Changes at the Interface Between a Nanobody and a Bacterial Cupin Domain

The target is the C-terminal cupin domain-containing protein of a bacterial quercetin 2,3-dioxygenase, and the sequence used may be one domain of it. The binder is a nanobody, numbered here sequentially along its chain. Every structure and every binding outcome below is computed from modelled interfaces; none is measured.

Target sequence: MVPDREGIAPRYEQKTFPDADKRGRLRLVGSSDGRDGSVVIHQDVELFAAILNAGEQVTLPLSTGRKAWLQVVRGTVAMNGQELDVGDGAAIEGEPTLTATAKVDGTEILVFDLP

Starting nanobody sequence: QVQLQESGGGLVQAGGSLRLSCAASERSRRSYPMGWFRQGPGKEREFAAAIIWFNGKTYYADSVKGRFTISRDNDKNTVYLQMNSLKPDDTAVYYCAAGAGYTNTGLSRESLYDYWGQGTQVTVSS

The two are predicted to dock like this:
């Protein structure tokens, strides 16, 4: 239920997503319908994971009325112009997109697409 | 399960044009990159073009820039590759591909594409 890391991250880890699947892109790892091999989450939430080297950029479009949370697992990322370090998280709502650019090699992020 | 079906291949004389189509079975795949790769006789598969569904941004290999145009039709779940000024070196099997992730960089890397069509043959005669 909780859209942060508590319930979703353990289920995500039960299903193997090799680093190669997450390199250079936001990979869908959890969803309400299990699409693209993602773990089924019984909430209206989508979970994405990415491993990015410096200069790599990802953009997640946000449907009207939805919001997002980005959690930095490793490294440093710029999210819509805001720099975030390991352990930081930030919310976005009312924006058409979340854009994240890695500042250092090996940056790892999780992104939650929330109602 | 996304299924991709290419069409529009065939035989054409050098200098001619062809338009390839790739129909996707599911709408959610169109939110991600879709692209075209090609494999000529005796060669490794190489990137030709890609498009990002949600914003329409396009990417091209240097070898096809100015001659090929990738586009999309949201209503038909279809991506097109318009190929103009064809050369014998463009002879290849052309594969449609789609990724299950969002990215703005590195679109030429095959590792970003999870679903692949069976390919359509393009043969350019001199």
């Amino acid at each position: 239920m909780v859209p942060d890391r508590e319930g979703i991250a353990p289920r995500y880890e039960q299903k193997t997503f090799p680093d190669a699947d997450k390199r250079g892109r936001l990979r869908l790892v959890g969803s309400s319908d299990g699409r693209d091999g993602s773990v089924v989450i019984h909430q209206d939430v989508e979970l994405f994971a990415a491993i990015l080297n410096a200069g790599e950029q990802v953009t997640l479009p946000l449907s009207t009325g939805r919001k997002a949370w980005l959690q930095v697992v490793r490294g440093t990322v710029a999210m819509n112009g805001q720099e975030l370090d390991v352990g930081d998280g930030a919310a976005i709502e009312g924006e058409p997109t979340l854009t994240a650019t890695a500042k250092v090699d090996g940056t790892e992020i999780l992104v939650f697409d929330l109602p | 399960q996304v299924q991709l079906q290419e069409s529009g291949g065939g035989l054409v004389q050098a200098g001619g044009s062809l338009r390839l189509s790739c129909a996707a079975s599911e709408r959610s795949r169109r939110s991600y990159p879709m692209g075209w790769f090609r494999q000529g006789p005796g060669k490794e598969r190489e990137f030709a073009a890609a498009i990002i569904w949600f914003n329409g941004k396009t990417y091209y290999a240097d070898s096809v820039k100015g001659r090929f145009t990738i586009s999309r039709d949201n209503d038909k779940n279809t991506v097109y590759l318009q190929m103009n000024s064809l050369k014998p070196d463009d002879t290849a099997v052309y594969y449609c591909a789609a990724g299950a992730g969002y990215t703005n960089t590195g679109l030429s890397r095959e590792s970003l594409y999870d679903y692949w069509g069976q390919g359509t043959q393009v043969t350019v005669s001199s």

The site on the target combines a charged loop with a less polar strand surface. The target's R25, R27 and R35 supply positive charge, D36 and E56 supply negative charge, and L26, F48, L60 and P61 offer nonpolar surface. The starting nanobody meets this site mainly through CDR3. There Y102 lies against F48, L60 and P61, N104 hydrogen-bonds with Q57 and T59, R109 forms a salt bridge with E56, and D114 forms one with R25. From CDR2, F54 covers T59 and P61. In each trial below, the parent is the best design so far by prediction.

Trial 1. The changes are A100D and Y115F, both in CDR3. In the parent, A100 rests against the target's R27 and D36, while Y115 hydrogen-bonds to D36. The double variant is more likely to bind, by the model, and becomes the new parent. D100 now forms a salt bridge with R27, though it also sits near the like charge of D36. F115 makes no steady contact with the target, and the unchanged T105 now also packs against Q57. The new charge pairing with R27 may help, but the two changes are not separated here.

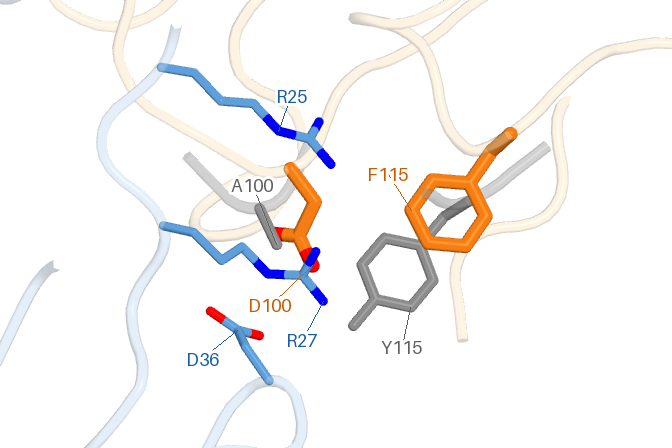
Close-up of A100D and Y115F with the target's R25, R27 and D36; the old side chains are gray, the new ones orange and the target's residues blue. Only one of the repeated predictions is pictured each time, with dashes for its possible hydrogen bonds; only those that persist from model to model count as bonds in the text.

Trial 2. The changes are F54H in CDR2 and G101R in CDR3. F54 covers the target's T59 and P61, and G101 only grazes R25 and L26. The predicted effect is strongly negative, so the parent stays. The model cannot place either new side chain reliably, which leaves no contacts to interpret. One possible reason is size: arginine is far bulkier than the glycine it replaces at a close approach to the loop.

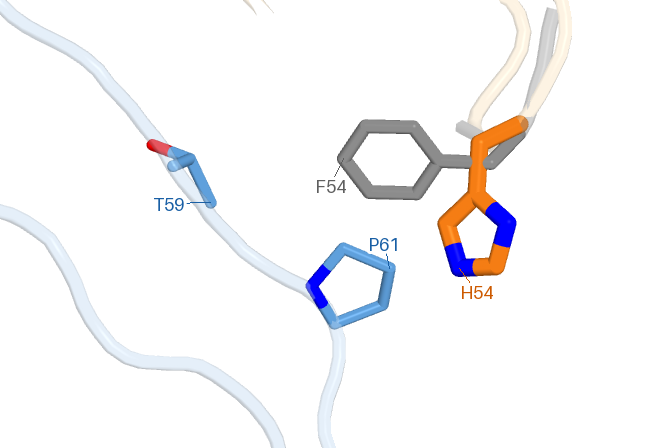
Close-up of F54H, with the variant laid onto the earlier design's pose, and the target's T59 and P61.

Trial 3. The changes are G99Y and G101D, two CDR3 glycines that gain side chains. Both make only slight contact with the target, G99 with R25 and G101 with R25 and L26. Computed binding goes down sharply, and the parent is kept. No dependable position emerges for Y99 or D101. An aspartate near R25 might have been expected to attract it, so the added bulk of one or both side chains is the likelier problem.

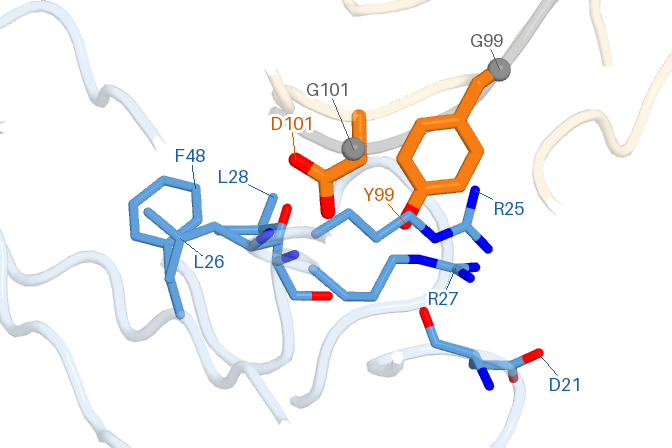
Close-up of G101D and G99Y, with the variant laid onto the earlier design's pose, and the target's D21, R25, L26, R27, L28 and F48.

Trial 4. The change is T105K in CDR3. T105 packs against the target's E56 and Q57, and its side chain hydrogen-bonds to the backbone of Q57. The variant is much less likely to bind, by the model, and the parent carries forward. The predicted position of K105 is too uncertain to assign contacts. Opposite charge near E56 evidently does not rescue the design; lysine is probably too long for the space that threonine fills.

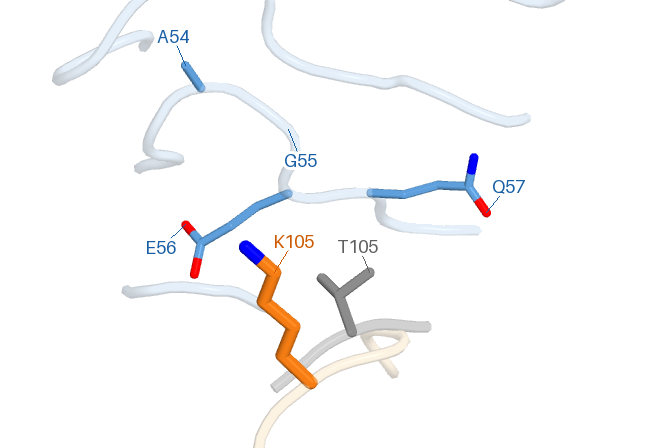
Close-up of T105K with the target's A54, G55, E56 and Q57.

Trial 5. The change is G101K, made alone in CDR3. The glycine lies close to the target's R25 and L26 but adds almost no contact of its own. The predicted effect is again strongly negative, and the parent is unchanged. The model gives no trustworthy placement for K101. A long side chain probably does not fit where glycine passes the loop, and here no second change shares the blame.

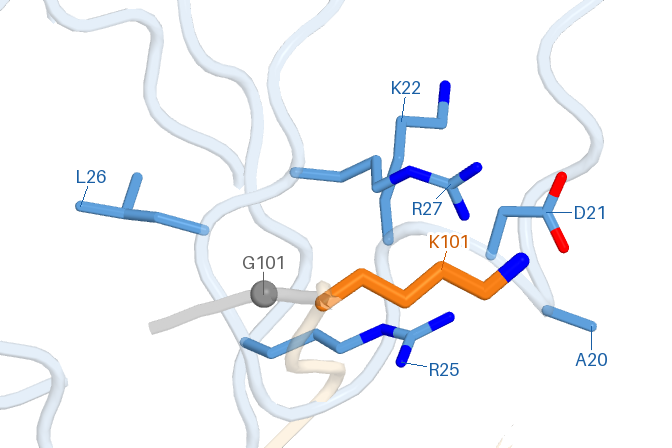
Close-up of G101K, with the variant laid onto the earlier design's pose, and the target's A20, D21, K22, R25, L26 and R27.

Trial 6. The change is D100Y in CDR3. D100 forms a salt bridge with the target's R27 and lies near the like charge of D36. Computed binding falls steeply, so the parent remains. Y100 does find partners, packing on L28 and F48 and hydrogen-bonding to D36, but the whole pose shifts. F54 moves from T59 to T97, while Y102 loses its packing on F48 and exchanges its backbone pairing with L26 for one with T59. The size of tyrosine probably displaces the loop.

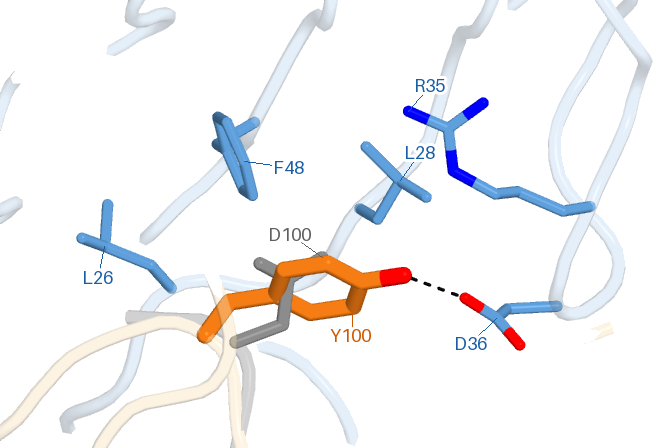
Close-up of D100Y, with the old binder laid onto the new pose, and the target's L26, L28, R35, D36 and F48.

Trial 7. The change is Y102R in CDR3. Y102 packs on the target's L26, F48, L60 and P61, and its backbone pairs with that of L26. By the model, the variant is far less likely to bind, and the parent stands. R102 has no reliably predicted position. A charged side chain is likely a poor match for this largely nonpolar patch, where an aromatic ring had been.

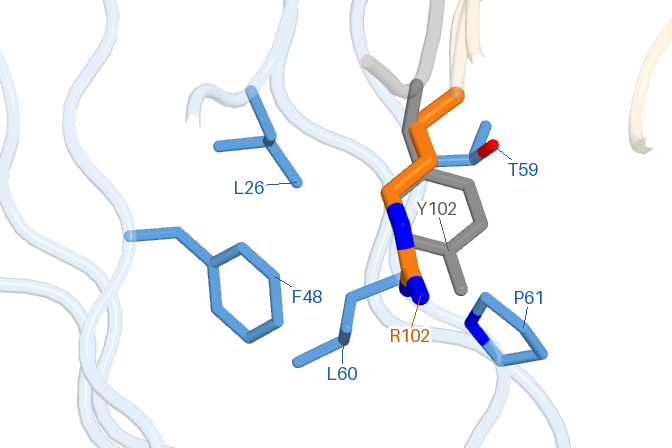
Close-up of Y102R with the target's L26, F48, T59, L60 and P61.

Trial 8. The change is D100G in CDR3. It removes the side chain that bridges to the target's R27 and lies near D36. The predicted effect is positive, and this design becomes the new parent, still carrying F115. G100 makes only marginal contact with R25, L26 and R27, while Y32 in CDR1 gains a hydrogen bond to D36. Losing a salt bridge might seem costly, but the change also removes a negative charge from beside D36, which may be the larger effect.

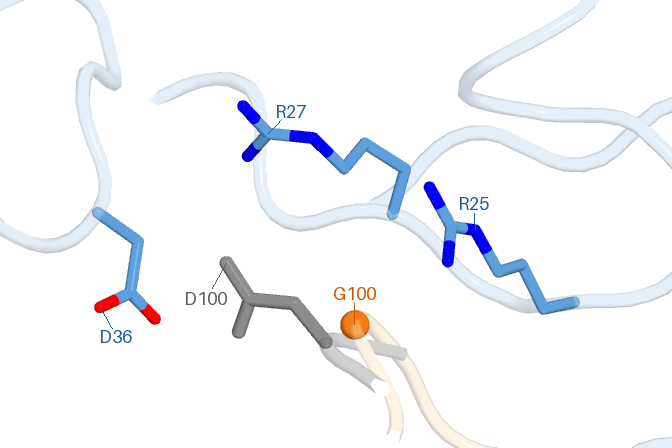
Close-up of D100G with the target's R25, R27 and D36.

Trial 9. The changes are F54Y in CDR2 and G100R in CDR3. F54 covers the target's T59 and P61, and G100 lies lightly against R25, L26 and R27. Computed binding goes down by a large margin; the parent is retained. Y54 keeps both of the old contacts. R100 packs on R27 and D36 and hydrogen-bonds to the backbone of D36, but it brings like charge close to R27. Elsewhere, R30 now lies near R35, and D114 near D21, each a like-charge pair. Repulsion is a plausible cause, although the trial does not separate the two changes.

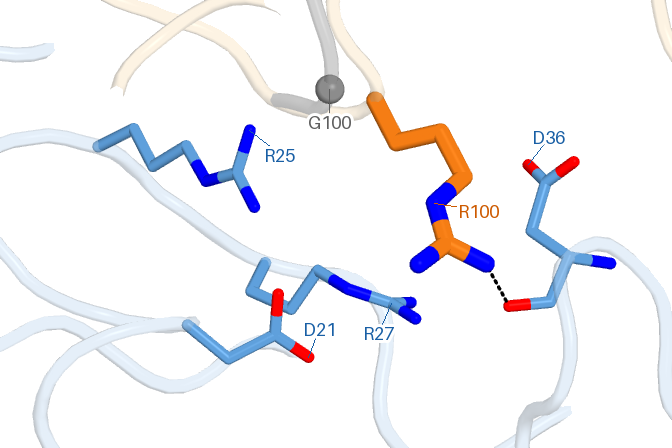
Close-up of G100R with the target's D21, R25, R27 and D36.

Trial 10. The change is F54K, made alone in CDR2. The phenylalanine packs on the target's T59 and P61. The model rates the variant much less likely to bind, and the parent is kept. K54 still touches P61 but no longer packs on T59. A charged, non-aromatic chain is probably a weak substitute for the ring on this surface.

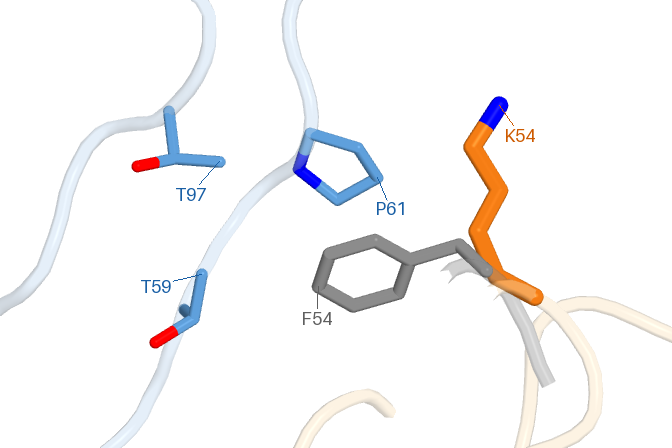
Close-up of F54K with the target's T59, P61 and T97.

Trial 11. The changes are Y102Q and L112D, both in CDR3. Y102 packs on the target's L26, F48, L60 and P61; L112 packs on G24 and R25, and its backbone hydrogen-bonds to R25. The predicted effect is strongly negative, so the parent does not change. Neither new residue is placed with confidence. Both changes exchange a large nonpolar or aromatic side chain for a polar one, which likely weakens the packing, but their shares cannot be told apart.

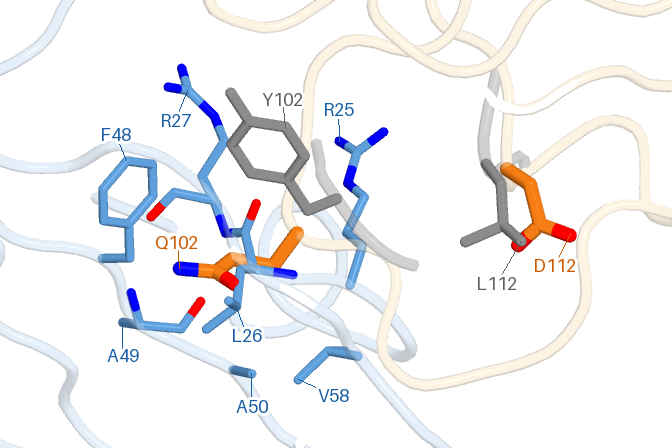
Close-up of Y102Q and L112D, with the variant laid onto the earlier design's pose, and the target's R25, L26, R27, F48, A49, A50 and V58.

Trial 12. The change is D114F in CDR3. D114 forms a salt bridge with the target's R25. Computed binding drops heavily, and the parent holds. The model offers no firm position for F114. Phenylalanine carries no charge to pair with R25, so loss of the salt bridge is the likely cause.

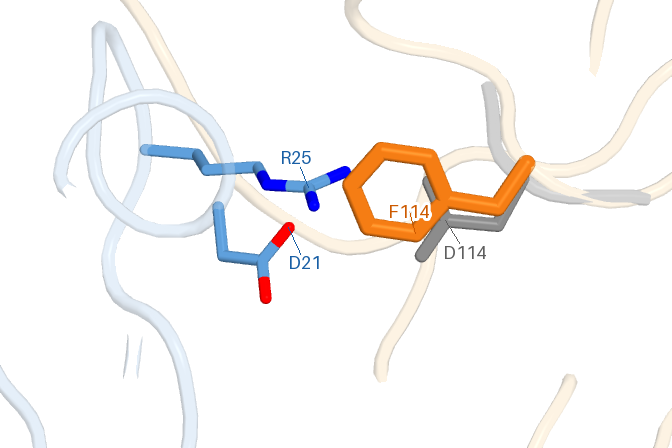
Close-up of D114F, with the variant laid onto the earlier design's pose, and the target's D21 and R25.

Trial 13. The change is G100P in CDR3, at the glycine lying lightly against the target's R25, L26 and R27. The variant is far less likely to bind, by the model, and the parent stays in place. Yet P100 packs on R27 and D36, R29 forms a salt bridge with E46, and both Y32 and F115 pack on D36. These contacts do not explain the poor prediction.

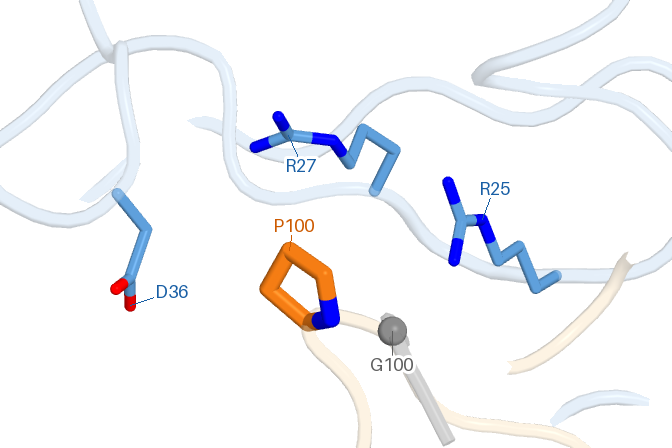
Close-up of G100P with the target's R25, R27 and D36.

Trial 14. The changes are G100P and D114S in CDR3. G100 makes marginal contact with the target's loop, and D114 holds R25 through a salt bridge. The predicted effect is strongly negative, leaving the parent as it was. The pose shifts: P100 packs on F48, F54 moves from T59 to T97, and the backbone pairing of Y102 passes from L26 to T59. Y32 also loses its hydrogen bond to D36. S114 hydrogen-bonds to R25 and D36, but uncharged serine probably replaces the salt bridge poorly.

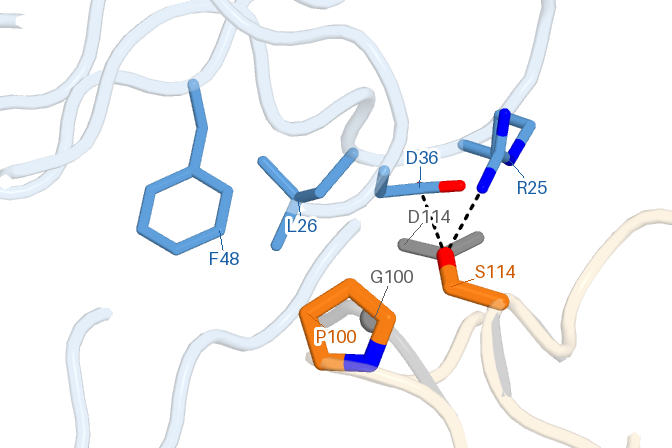
Close-up of G100P and D114S, with the old binder laid onto the new pose, and the target's R25, L26, D36 and F48.

Trial 15. The change is G100H in CDR3, where glycine makes only light contact with the target's R25, L26 and R27. Computed binding goes down, though less severely than in many other trials, and the parent is not replaced. H100 hydrogen-bonds to R27 and packs on R27 and D36. The added contacts do not account for the decline; the larger side chain may simply fit less well.

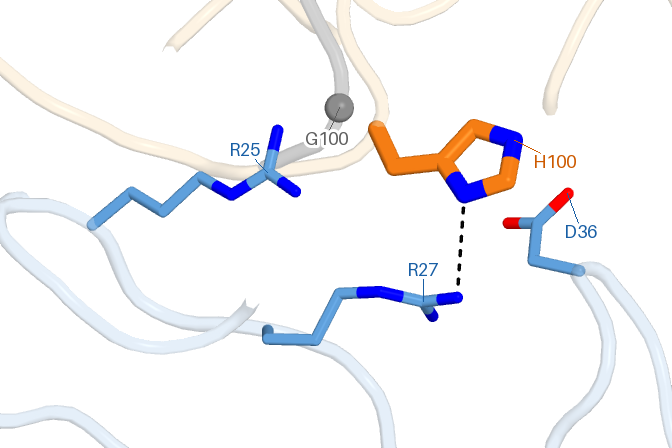
Close-up of G100H with the target's R25, R27 and D36.

The best design overall is the one from trial 8, which differs from the start by A100G and Y115F. It is predicted to be far more likely to bind than the starting nanobody, and its modelled interface is confident.

Final nanobody sequence: QVQLQESGGGLVQAGGSLRLSCAASERSRRSYPMGWFRQGPGKEREFAAAIIWFNGKTYYADSVKGRFTISRDNDKNTVYLQMNSLKPDDTAVYYCAAGGGYTNTGLSRESLYDFWGQGTQVTVSS

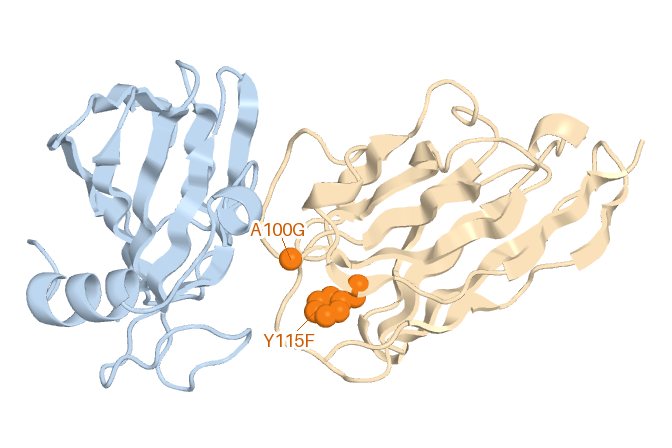
The whole final complex, with the target pale blue, the binder pale orange and the side chains that differ from the start shown as orange spheres.

The predictions favor a binder that keeps an aromatic ring at position 102 against the target's L26, F48, L60 and P61; arginine fails there in the model, as does glutamine alongside a second change. Phenylalanine at 54 suits T59 and P61 better than lysine, while histidine and tyrosine were tried only in company. At 114, a negative charge to pair with R25 is favored over phenylalanine and, less certainly, serine. T105 is best kept beside E56 and Q57 rather than replaced by lysine. N104 and R109, never changed, hold Q57, T59 and E56 in the final model, and L112 packs on G24 and R25, though its one replacement came with another change.

Near the loop, less is more. Position 100 favors glycine over aspartate, tyrosine, proline and histidine, and arginine also fares badly there in a paired trial. Position 101 favors glycine over lysine, with arginine and aspartate doing no better in pairs. The benefit of F115 remains unproven, since it was never tested alone. Extra contacts are no guarantee of a better prediction: what this target appears to want is aromatic packing on its strands, a matched charge at R25, and no bulk where CDR3 passes the loop.